The target is a polymerase beta nucleotidyltransferase domain-containing protein from Bacteria candidate phyla.

Target sequence: MTDKEMKKRIKQIIFRHLPPKEYQVFLYGSRVTGKAWQWSDYDVGIMGKKPVPTMTLVEIEDDLENSDLPVMVEVVDFYKVGESFKQLALQKVESWN

Starting minibinder sequence: MTREEYAYMFRRLARRFPRVADAVERIARLLERVVDLEAVDAFERRAERVLAEVGDVEAREVLRRRAEKYLLMIRLDLEEEQ

Computed backbone of the complex, before any changes:
Amino acid sequence: MTDKEMKKRIKQIIFRHLPPKEYQVFLYGSRVTGKAWQWSDYDVGIMGKKPVPTMTLVEIEDDLENSDLPVMVEVVDFYKVGESFKQLALQKVESWN
Amino acid sequence: MTREEYAYMFRRLARRFPRVADAVERIARLLERVVDLEAVDAFERRAERVLAEVGDVEAREVLRRRAEKYLLMIRLDLEEEQ
């Protein structure tokens, strides 16, 4: 499965549960900075004006886990992330909506 | 986010790598103990000892990178409190 196909599948899963007009979704971490390795996660951030509802995150995580995706995906609600890490991670992102 | 929430997120790795669930749980418990900046160094040493017991290269590297990420986030939060 190619990187492009992985991203397409991950986006489909996330936006099944998450309203794209209310939340920004983006890729960050090693897959964006050029430091990705054979088993590097897809690090996905979500940012809105309010936290992502807990059940929505659980549904996204369960669907990702139950998918046939060959590489791990981690989804993080940046509303809950500390400001220093947020500023560091947001230096380089790939927007998905 | 709290250390307990980071530990919860780390524990989910046992679903992907059930054969190393003991290593996952041990590192999650170590994350819960990072209560100050001095505990950061202790975590690094103790987590590396747990990871050295993991023979599955993919699992070991996923666990290492996730632990490093959460430690960084915890450390930055602790530095903001100082």

All structures and binding effects here are computed by a model, and none is measured.

## Design 1

Problem: What happens when the starting binder receives R12P in helix 1 and E80V in helix 4?

Solution: The pair is predicted to weaken binding. Arg12 forms salt bridges with the target's Glu61, Asp62 and Glu65, whereas proline, uncharged and poorly suited to helices, makes no lasting contact. Glu80 hydrogen-bonds to the side chain and backbone of target Ser84, which valine only grazes. Either loss could be responsible.

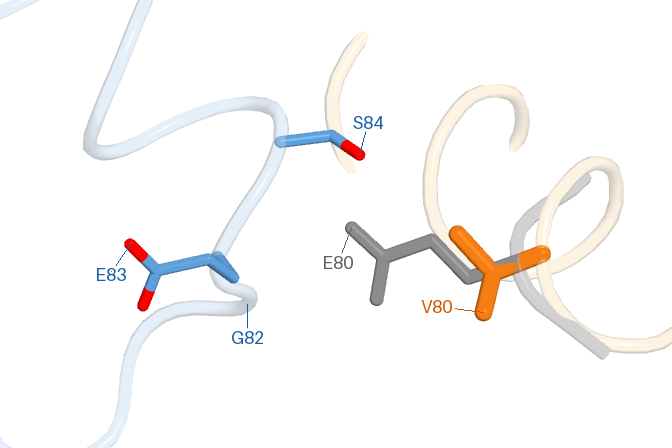
E80V beside target Gly82, Glu83 and Ser84, with the old side chain gray, the new one orange and target residues blue. The close-ups each come from a single predicted structure, whose polar contacts are dashed; the text counts only contacts that most of the models share.

## Design 2

Problem: How does the starting binder fare with M1Q at its N-terminus and E58I in helix 4?

Solution: It is inferior by the score. Met1 rests against target Lys80 and shares a backbone hydrogen bond with it, but Gln1 hardly reaches that residue. Isoleucine lies against target Trp39 just as Glu58 does. The visible loss is thus at the terminus, though neither mutation is tested alone.

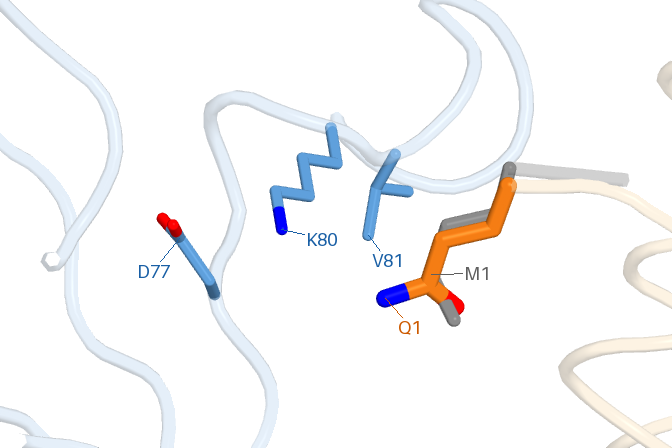
M1Q with target Asp77, Lys80 and Val81.

## Design 3

Problem: What do M73F and D77L, both in helix 4, do to the starting complex?

Solution: They are predicted to destabilize it severely. Met73 nestles against the target's hydrophobic Val81 and Phe85, while Asp77 only brushes target Gly82. The mutant cannot be placed reliably, so its contacts are unknown. A rigid ring may fit poorly where flexible methionine sits, but the leucine could also contribute.

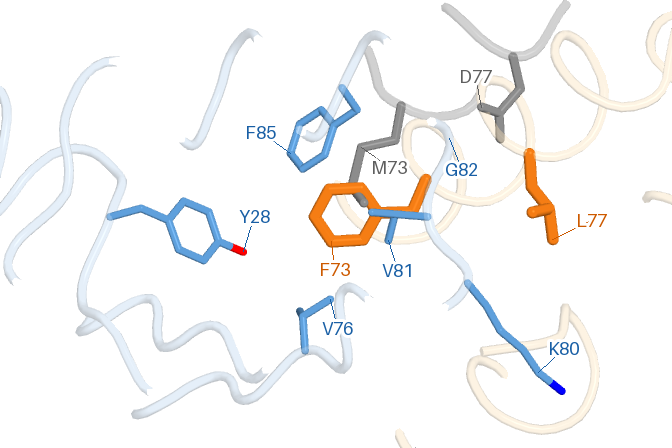
M73F and D77L amid target Tyr28, Val76, Lys80, Val81, Gly82 and Phe85.

## Design 4

Problem: What follows from R12D alone in helix 1 of the starting binder?

Solution: A large predicted loss. Aspartate gives up Arg12's salt bridges and brings negative charge toward the target's acidic Glu61, Asp62 and Glu65. Farther away, binder Glu58 leaves target Trp39, and binder Arg16 and Glu80 lose hydrogen bonds to the target backbone. As proline also forfeits the salt bridges, positive charge here appears to anchor the binder.

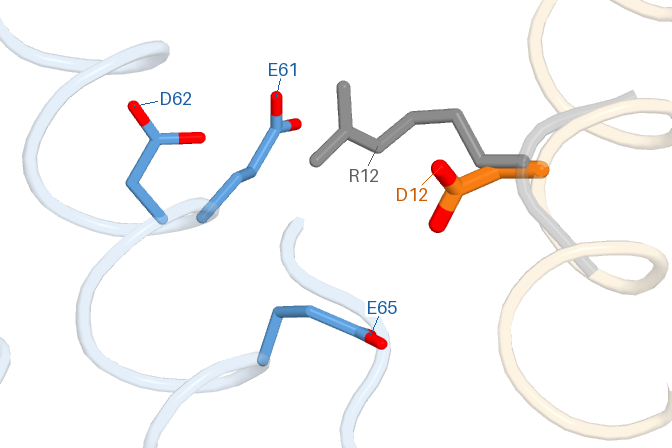
R12D facing target Glu61, Asp62 and Glu65.

## Design 5

Problem: How does R19G, in the loop after helix 1, affect the starting binder?

Solution: It is predicted to strengthen binding. Neither residue holds a steady contact with the target. Elsewhere, binder Glu61 gains packing against target Trp39, while binder Arg16 loses its hydrogen bond to the backbone of target Pro70. Glycine may let the loop settle differently, but the contacts offer no clear explanation. This becomes the best design so far.

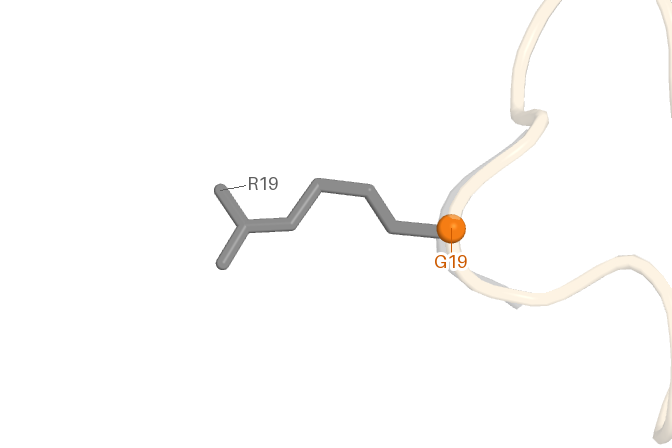
R19G, with no target residue near enough to be drawn.

## Design 6

Problem: How do L13F in helix 1 and E58A in helix 4 change the best design so far?

Solution: The result is inferior by the score. Phenylalanine packs against target Met72, which Leu13 only skims in the parent design. Alanine, however, loses Glu58's contact with target Trp39. Binder Val57 and Glu61 also leave that ring, and the latter leaves target Trp37 too. Uncovering the tryptophans plausibly outweighs the added packing.

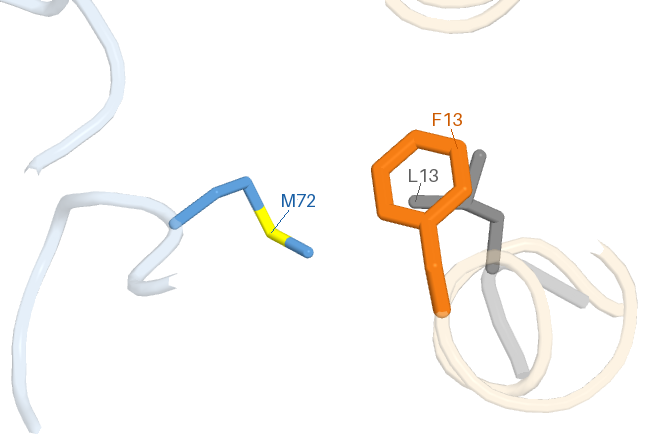
L13F next to target Met72.

## Design 7

Problem: What is the combined effect of E5D in helix 1 with V57E and E80D in helix 4?

Solution: Together they are predicted to stabilize the complex. Asp5 lacks Glu5's salt bridge to target Lys80, and Glu57 lies against target Trp39 as valine does. Asp80 keeps the hydrogen bonds to target Ser84 but sheds the packing of the longer glutamate. These contacts do not explain the gain, and no single mutation can be credited. All three carry forward into the best design so far.

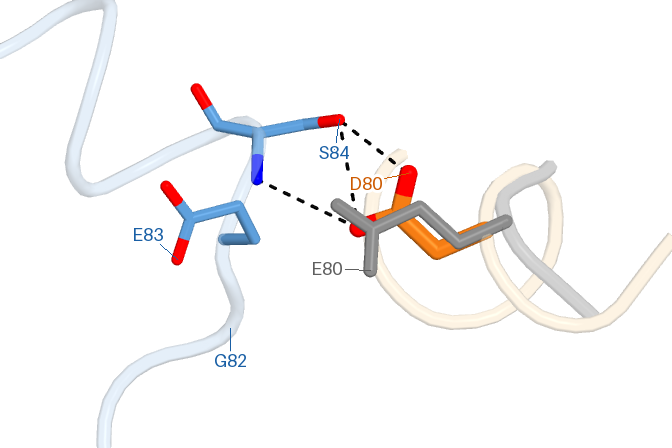
E80D near target Gly82, Glu83 and Ser84.

## Design 8

Problem: How does the complex respond to R65M and M73Y in helix 4?

Solution: Binding is predicted to weaken sharply. In the parent, Arg65 lies against target Trp37, a common pairing of arginine with an aromatic ring, and Met73 contacts target Val81 and Phe85. No trustworthy arrangement emerges for the mutant. A ring at 73 again accompanies a large loss, although replacing Arg65 may share the blame.

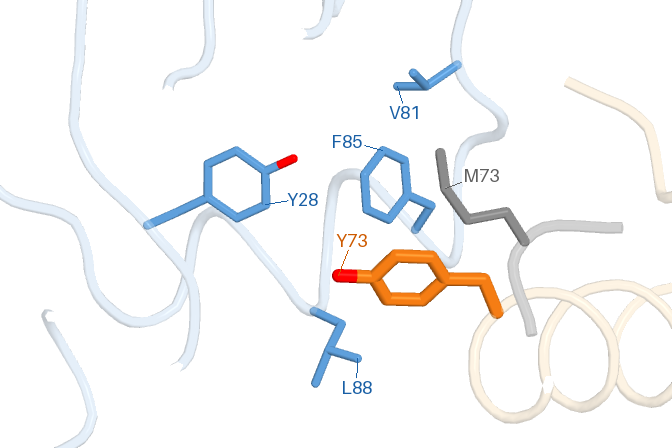
M73Y among target Tyr28, Val81, Phe85 and Leu88.

## Design 9

Problem: Where do R15H in helix 1 and Y70L in helix 4 leave the binder?

Solution: They bring a predicted loss. Histidine, shorter and mostly neutral, trades Arg15's salt bridges with target Asp62 and Glu65 for a hydrogen bond to Glu65. Leucine has no hydroxyl, so it loses Tyr70's hydrogen bond to target Glu74, along with most of the packing. Binder Tyr8 gains a hydrogen bond to target Glu61, apparently too little to compensate.

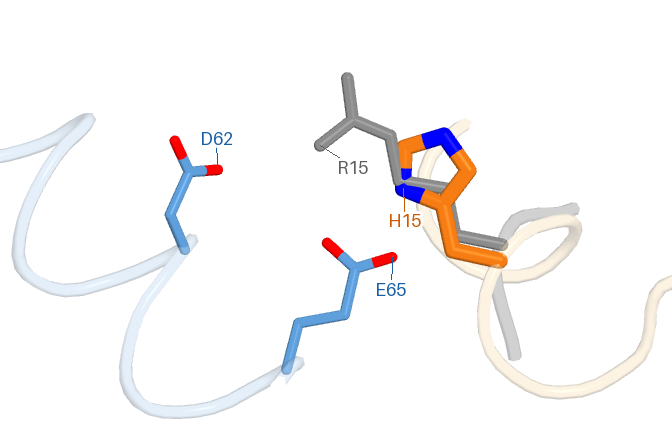
R15H opposite target Asp62 and Glu65.

## Design 10

Problem: What comes of pairing R15K in helix 1 with R66H in helix 4?

Solution: The pair is predicted to destabilize the complex. Lysine retains the salt bridge to target Glu65 but not to Asp62. His66 hydrogen-bonds to target Asp41 and touches Met72, replacing Arg66's salt bridges with Asp41 and Glu74. Binder Lys69 also exchanges target Tyr28 for Asp41. Arginine's broad charged tip seems better at spanning neighboring acids, though the two effects cannot be separated.

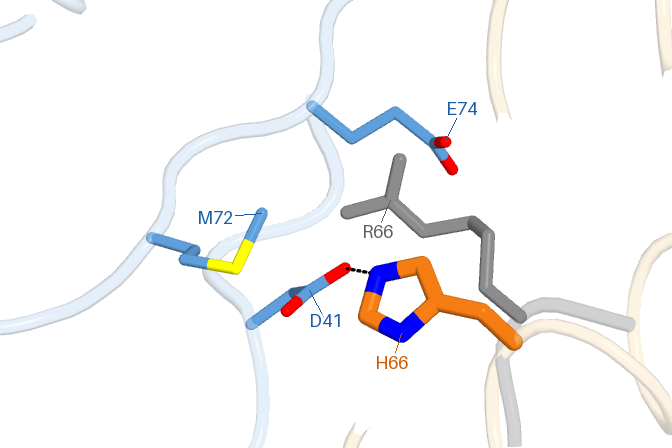
R66H with target Asp41, Met72 and Glu74.

## Design 11

Problem: How do Y8R in helix 1 and V35E in a loop compare with the best design so far?

Solution: This design is superior by the score. Tyr8 has only a glancing contact with target Glu61, and Arg8 has no steady partner. Position 35 makes no lasting contact before or after. Longer-range attraction between arginine and the target's acidic helix is conceivable, but direct contacts do not account for the gain. Both mutations join the best design so far.

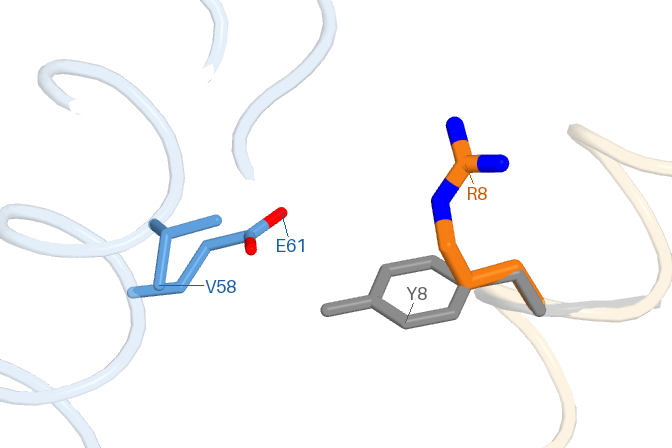
Y8R near target Val58 and Glu61.

## Design 12

Problem: What does M73F in helix 4 do on its own?

Solution: It produces a large predicted loss. Phenylalanine still meets target Phe85 but loses methionine's contact with Val81. With the mutation isolated, hydrophobicity alone is evidently insufficient. The likely requirement is a chain that can bend to fit against both target residues.

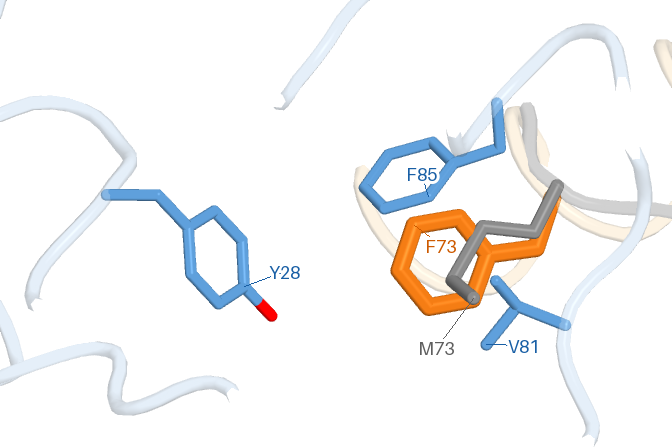
M73F beside target Tyr28, Val81 and Phe85.

## Design 13

Problem: What is the outcome of V62R, Y70K and M73E, all in helix 4?

Solution: The trio is predicted to weaken binding greatly. Arg62 keeps valine's contact with target Met72 and adds a salt bridge to Asp41, plus packing and a backbone hydrogen bond at Trp39. Yet Lys70 loses tyrosine's hold on target Glu74, and Glu73 puts a charge against target Phe85 while losing Val81. Binder Met1 also releases target Lys80. These losses probably overwhelm whatever the arginine offers.

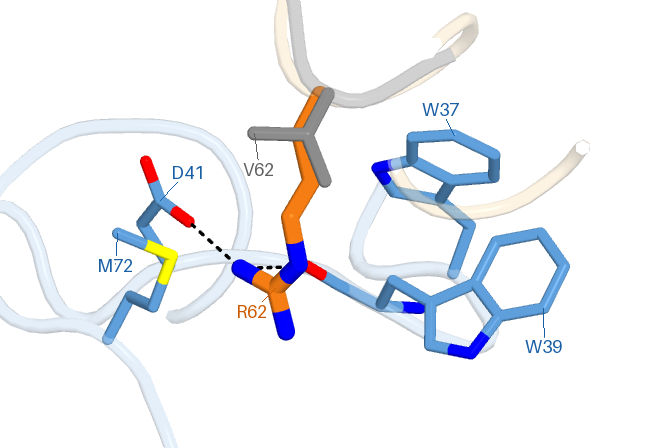
V62R among target Trp37, Trp39, Asp41 and Met72.

## Design 14

Problem: How does K69Y, in the middle of helix 4, affect the complex?

Solution: It is predicted to destabilize the complex heavily. Lys69 forms salt bridges with target Asp43 and Glu74, and both packs against and hydrogen-bonds to target Tyr28. The model finds no dependable placement for the mutant. A bulky, neutral ring presumably cannot replace a slender chain that delivers positive charge between the acids.

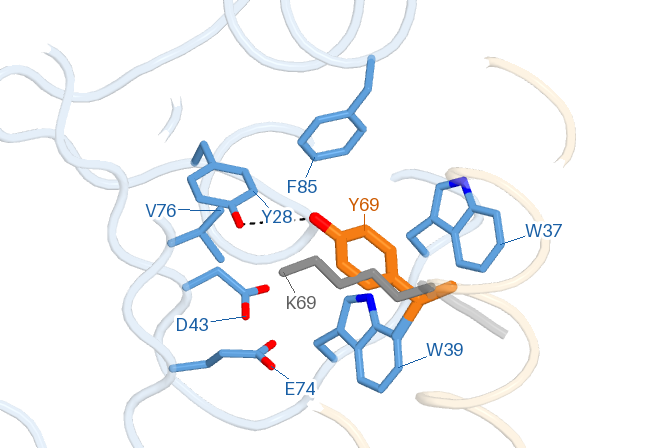
K69Y surrounded by target Tyr28, Trp37, Trp39, Asp43, Glu74, Val76 and Phe85.

## Design 15

Problem: What results from M73V together with D80E in helix 4?

Solution: The design is far inferior by the score. Short, branched valine touches target Phe85 but misses Val81, and neighboring binder Leu72 loses Phe85. Glu80 preserves the hydrogen bonds to target Ser84 and adds packing. The contacts therefore cast suspicion on position 73.

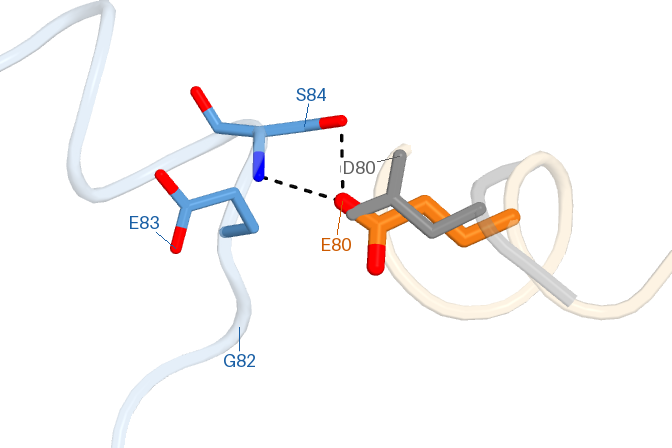
D80E alongside target Gly82, Glu83 and Ser84.

## Design 16

Problem: How does the binder fare with L13V in helix 1 and R65L and R66Y in helix 4?

Solution: The predicted loss is large. The mutations replace Leu13, which contacts target Met72, Arg65, which covers target Trp37, and Arg66, which bridges target Asp41 and Glu74. The mutant's position is too uncertain to read new contacts. Removing positive charge near these acids is a plausible cause, but no mutation is isolated.

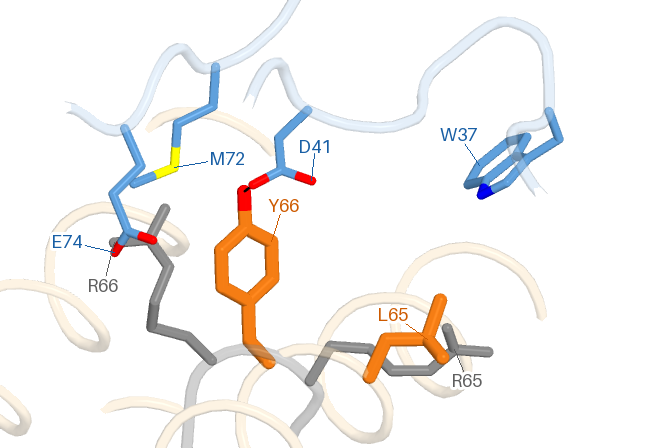
R66Y and R65L with target Trp37, Asp41, Met72 and Glu74.

## Design 17

Problem: What does D80E in helix 4 do by itself?

Solution: Predicted binding is essentially unchanged. Glutamate keeps aspartate's hydrogen bonds to target Ser84, packs against it and also reaches the backbone of target Glu83. Either acid seems to serve, which points to M73V as the source of the loss in design 15. Asp80 stays.

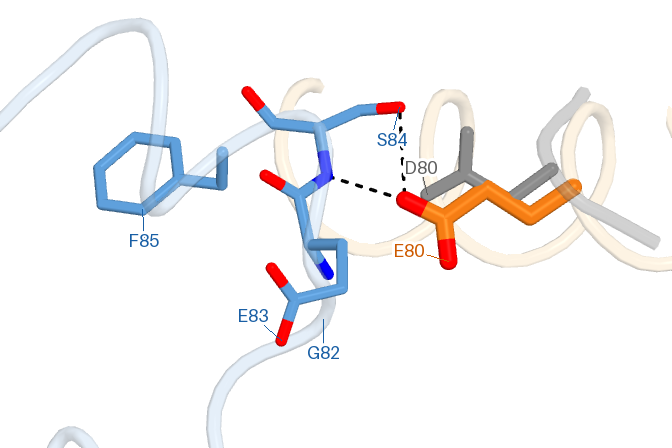
D80E near target Gly82, Glu83, Ser84 and Phe85.

## Design 18

Problem: What is the effect of R16K in helix 1?

Solution: The design is about level by the score. Both residues lean against target Met72, probably through their long carbon stems, so the exact charged tip seems to matter little. Arg16 is retained.

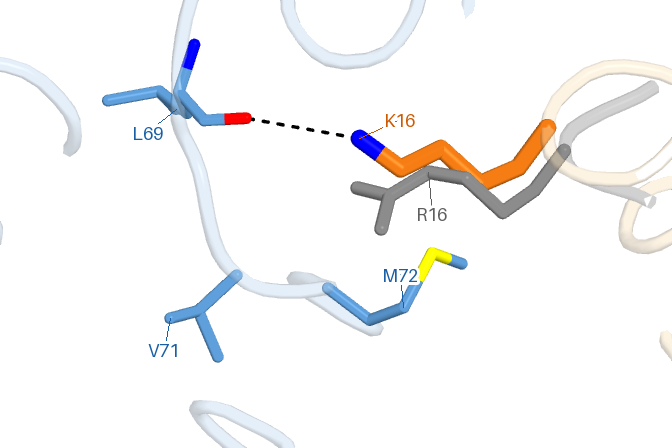
R16K beside target Leu69, Val71 and Met72.

## What the predictions favor

The overall best is design 11, which carries E5D, Y8R, R19G, V35E, V57E and E80D. It is far superior to the start by the score, and its interface is confidently predicted.

Final sequence: MTREDYARMFRRLARRFPGVADAVERIARLLERVEDLEAVDAFERRAERVLAEVGDEEAREVLRRRAEKYLLMIRLDLEDEQ

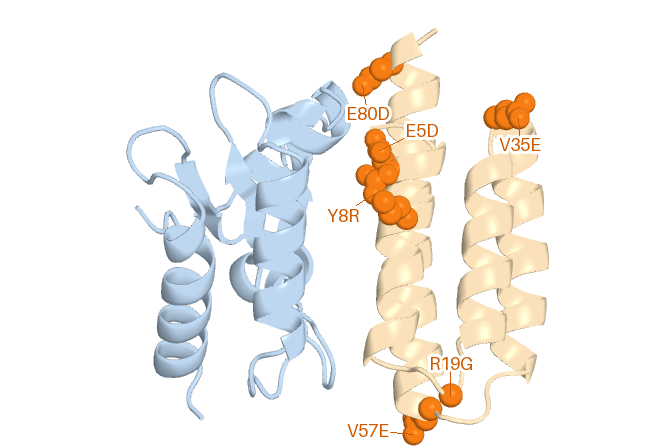
The final complex, with the target pale blue, the binder pale orange and side chains that differ from the start as orange spheres.

The predictions favor positive charge against the target's acidic patches. Binder Arg12 and Arg15 meet the patch formed by Glu61, Asp62 and Glu65. Binder Arg66 and Lys69 engage the one formed by Asp41, Asp43 and Glu74, supported by Tyr70's hydrogen bond. Single mutations make the case most clearly for Arg12 and Lys69.

They also favor flexible, hydrophobic Met73 against target Val81 and Phe85, flanked by binder Leu72 and Leu76. Long side chains at binder positions 57, 58, 61 and 65 cover the target's tryptophans, and Met1 holds target Lys80. Either acid works at binder position 80, and arginine or lysine at 16.

Avoid an acid at binder position 12, a bulky neutral ring at 69, and aromatic, short branched or charged replacements at 73. The predicted gains all come with the core contacts preserved and the mutations at the edge of the interface or beyond it.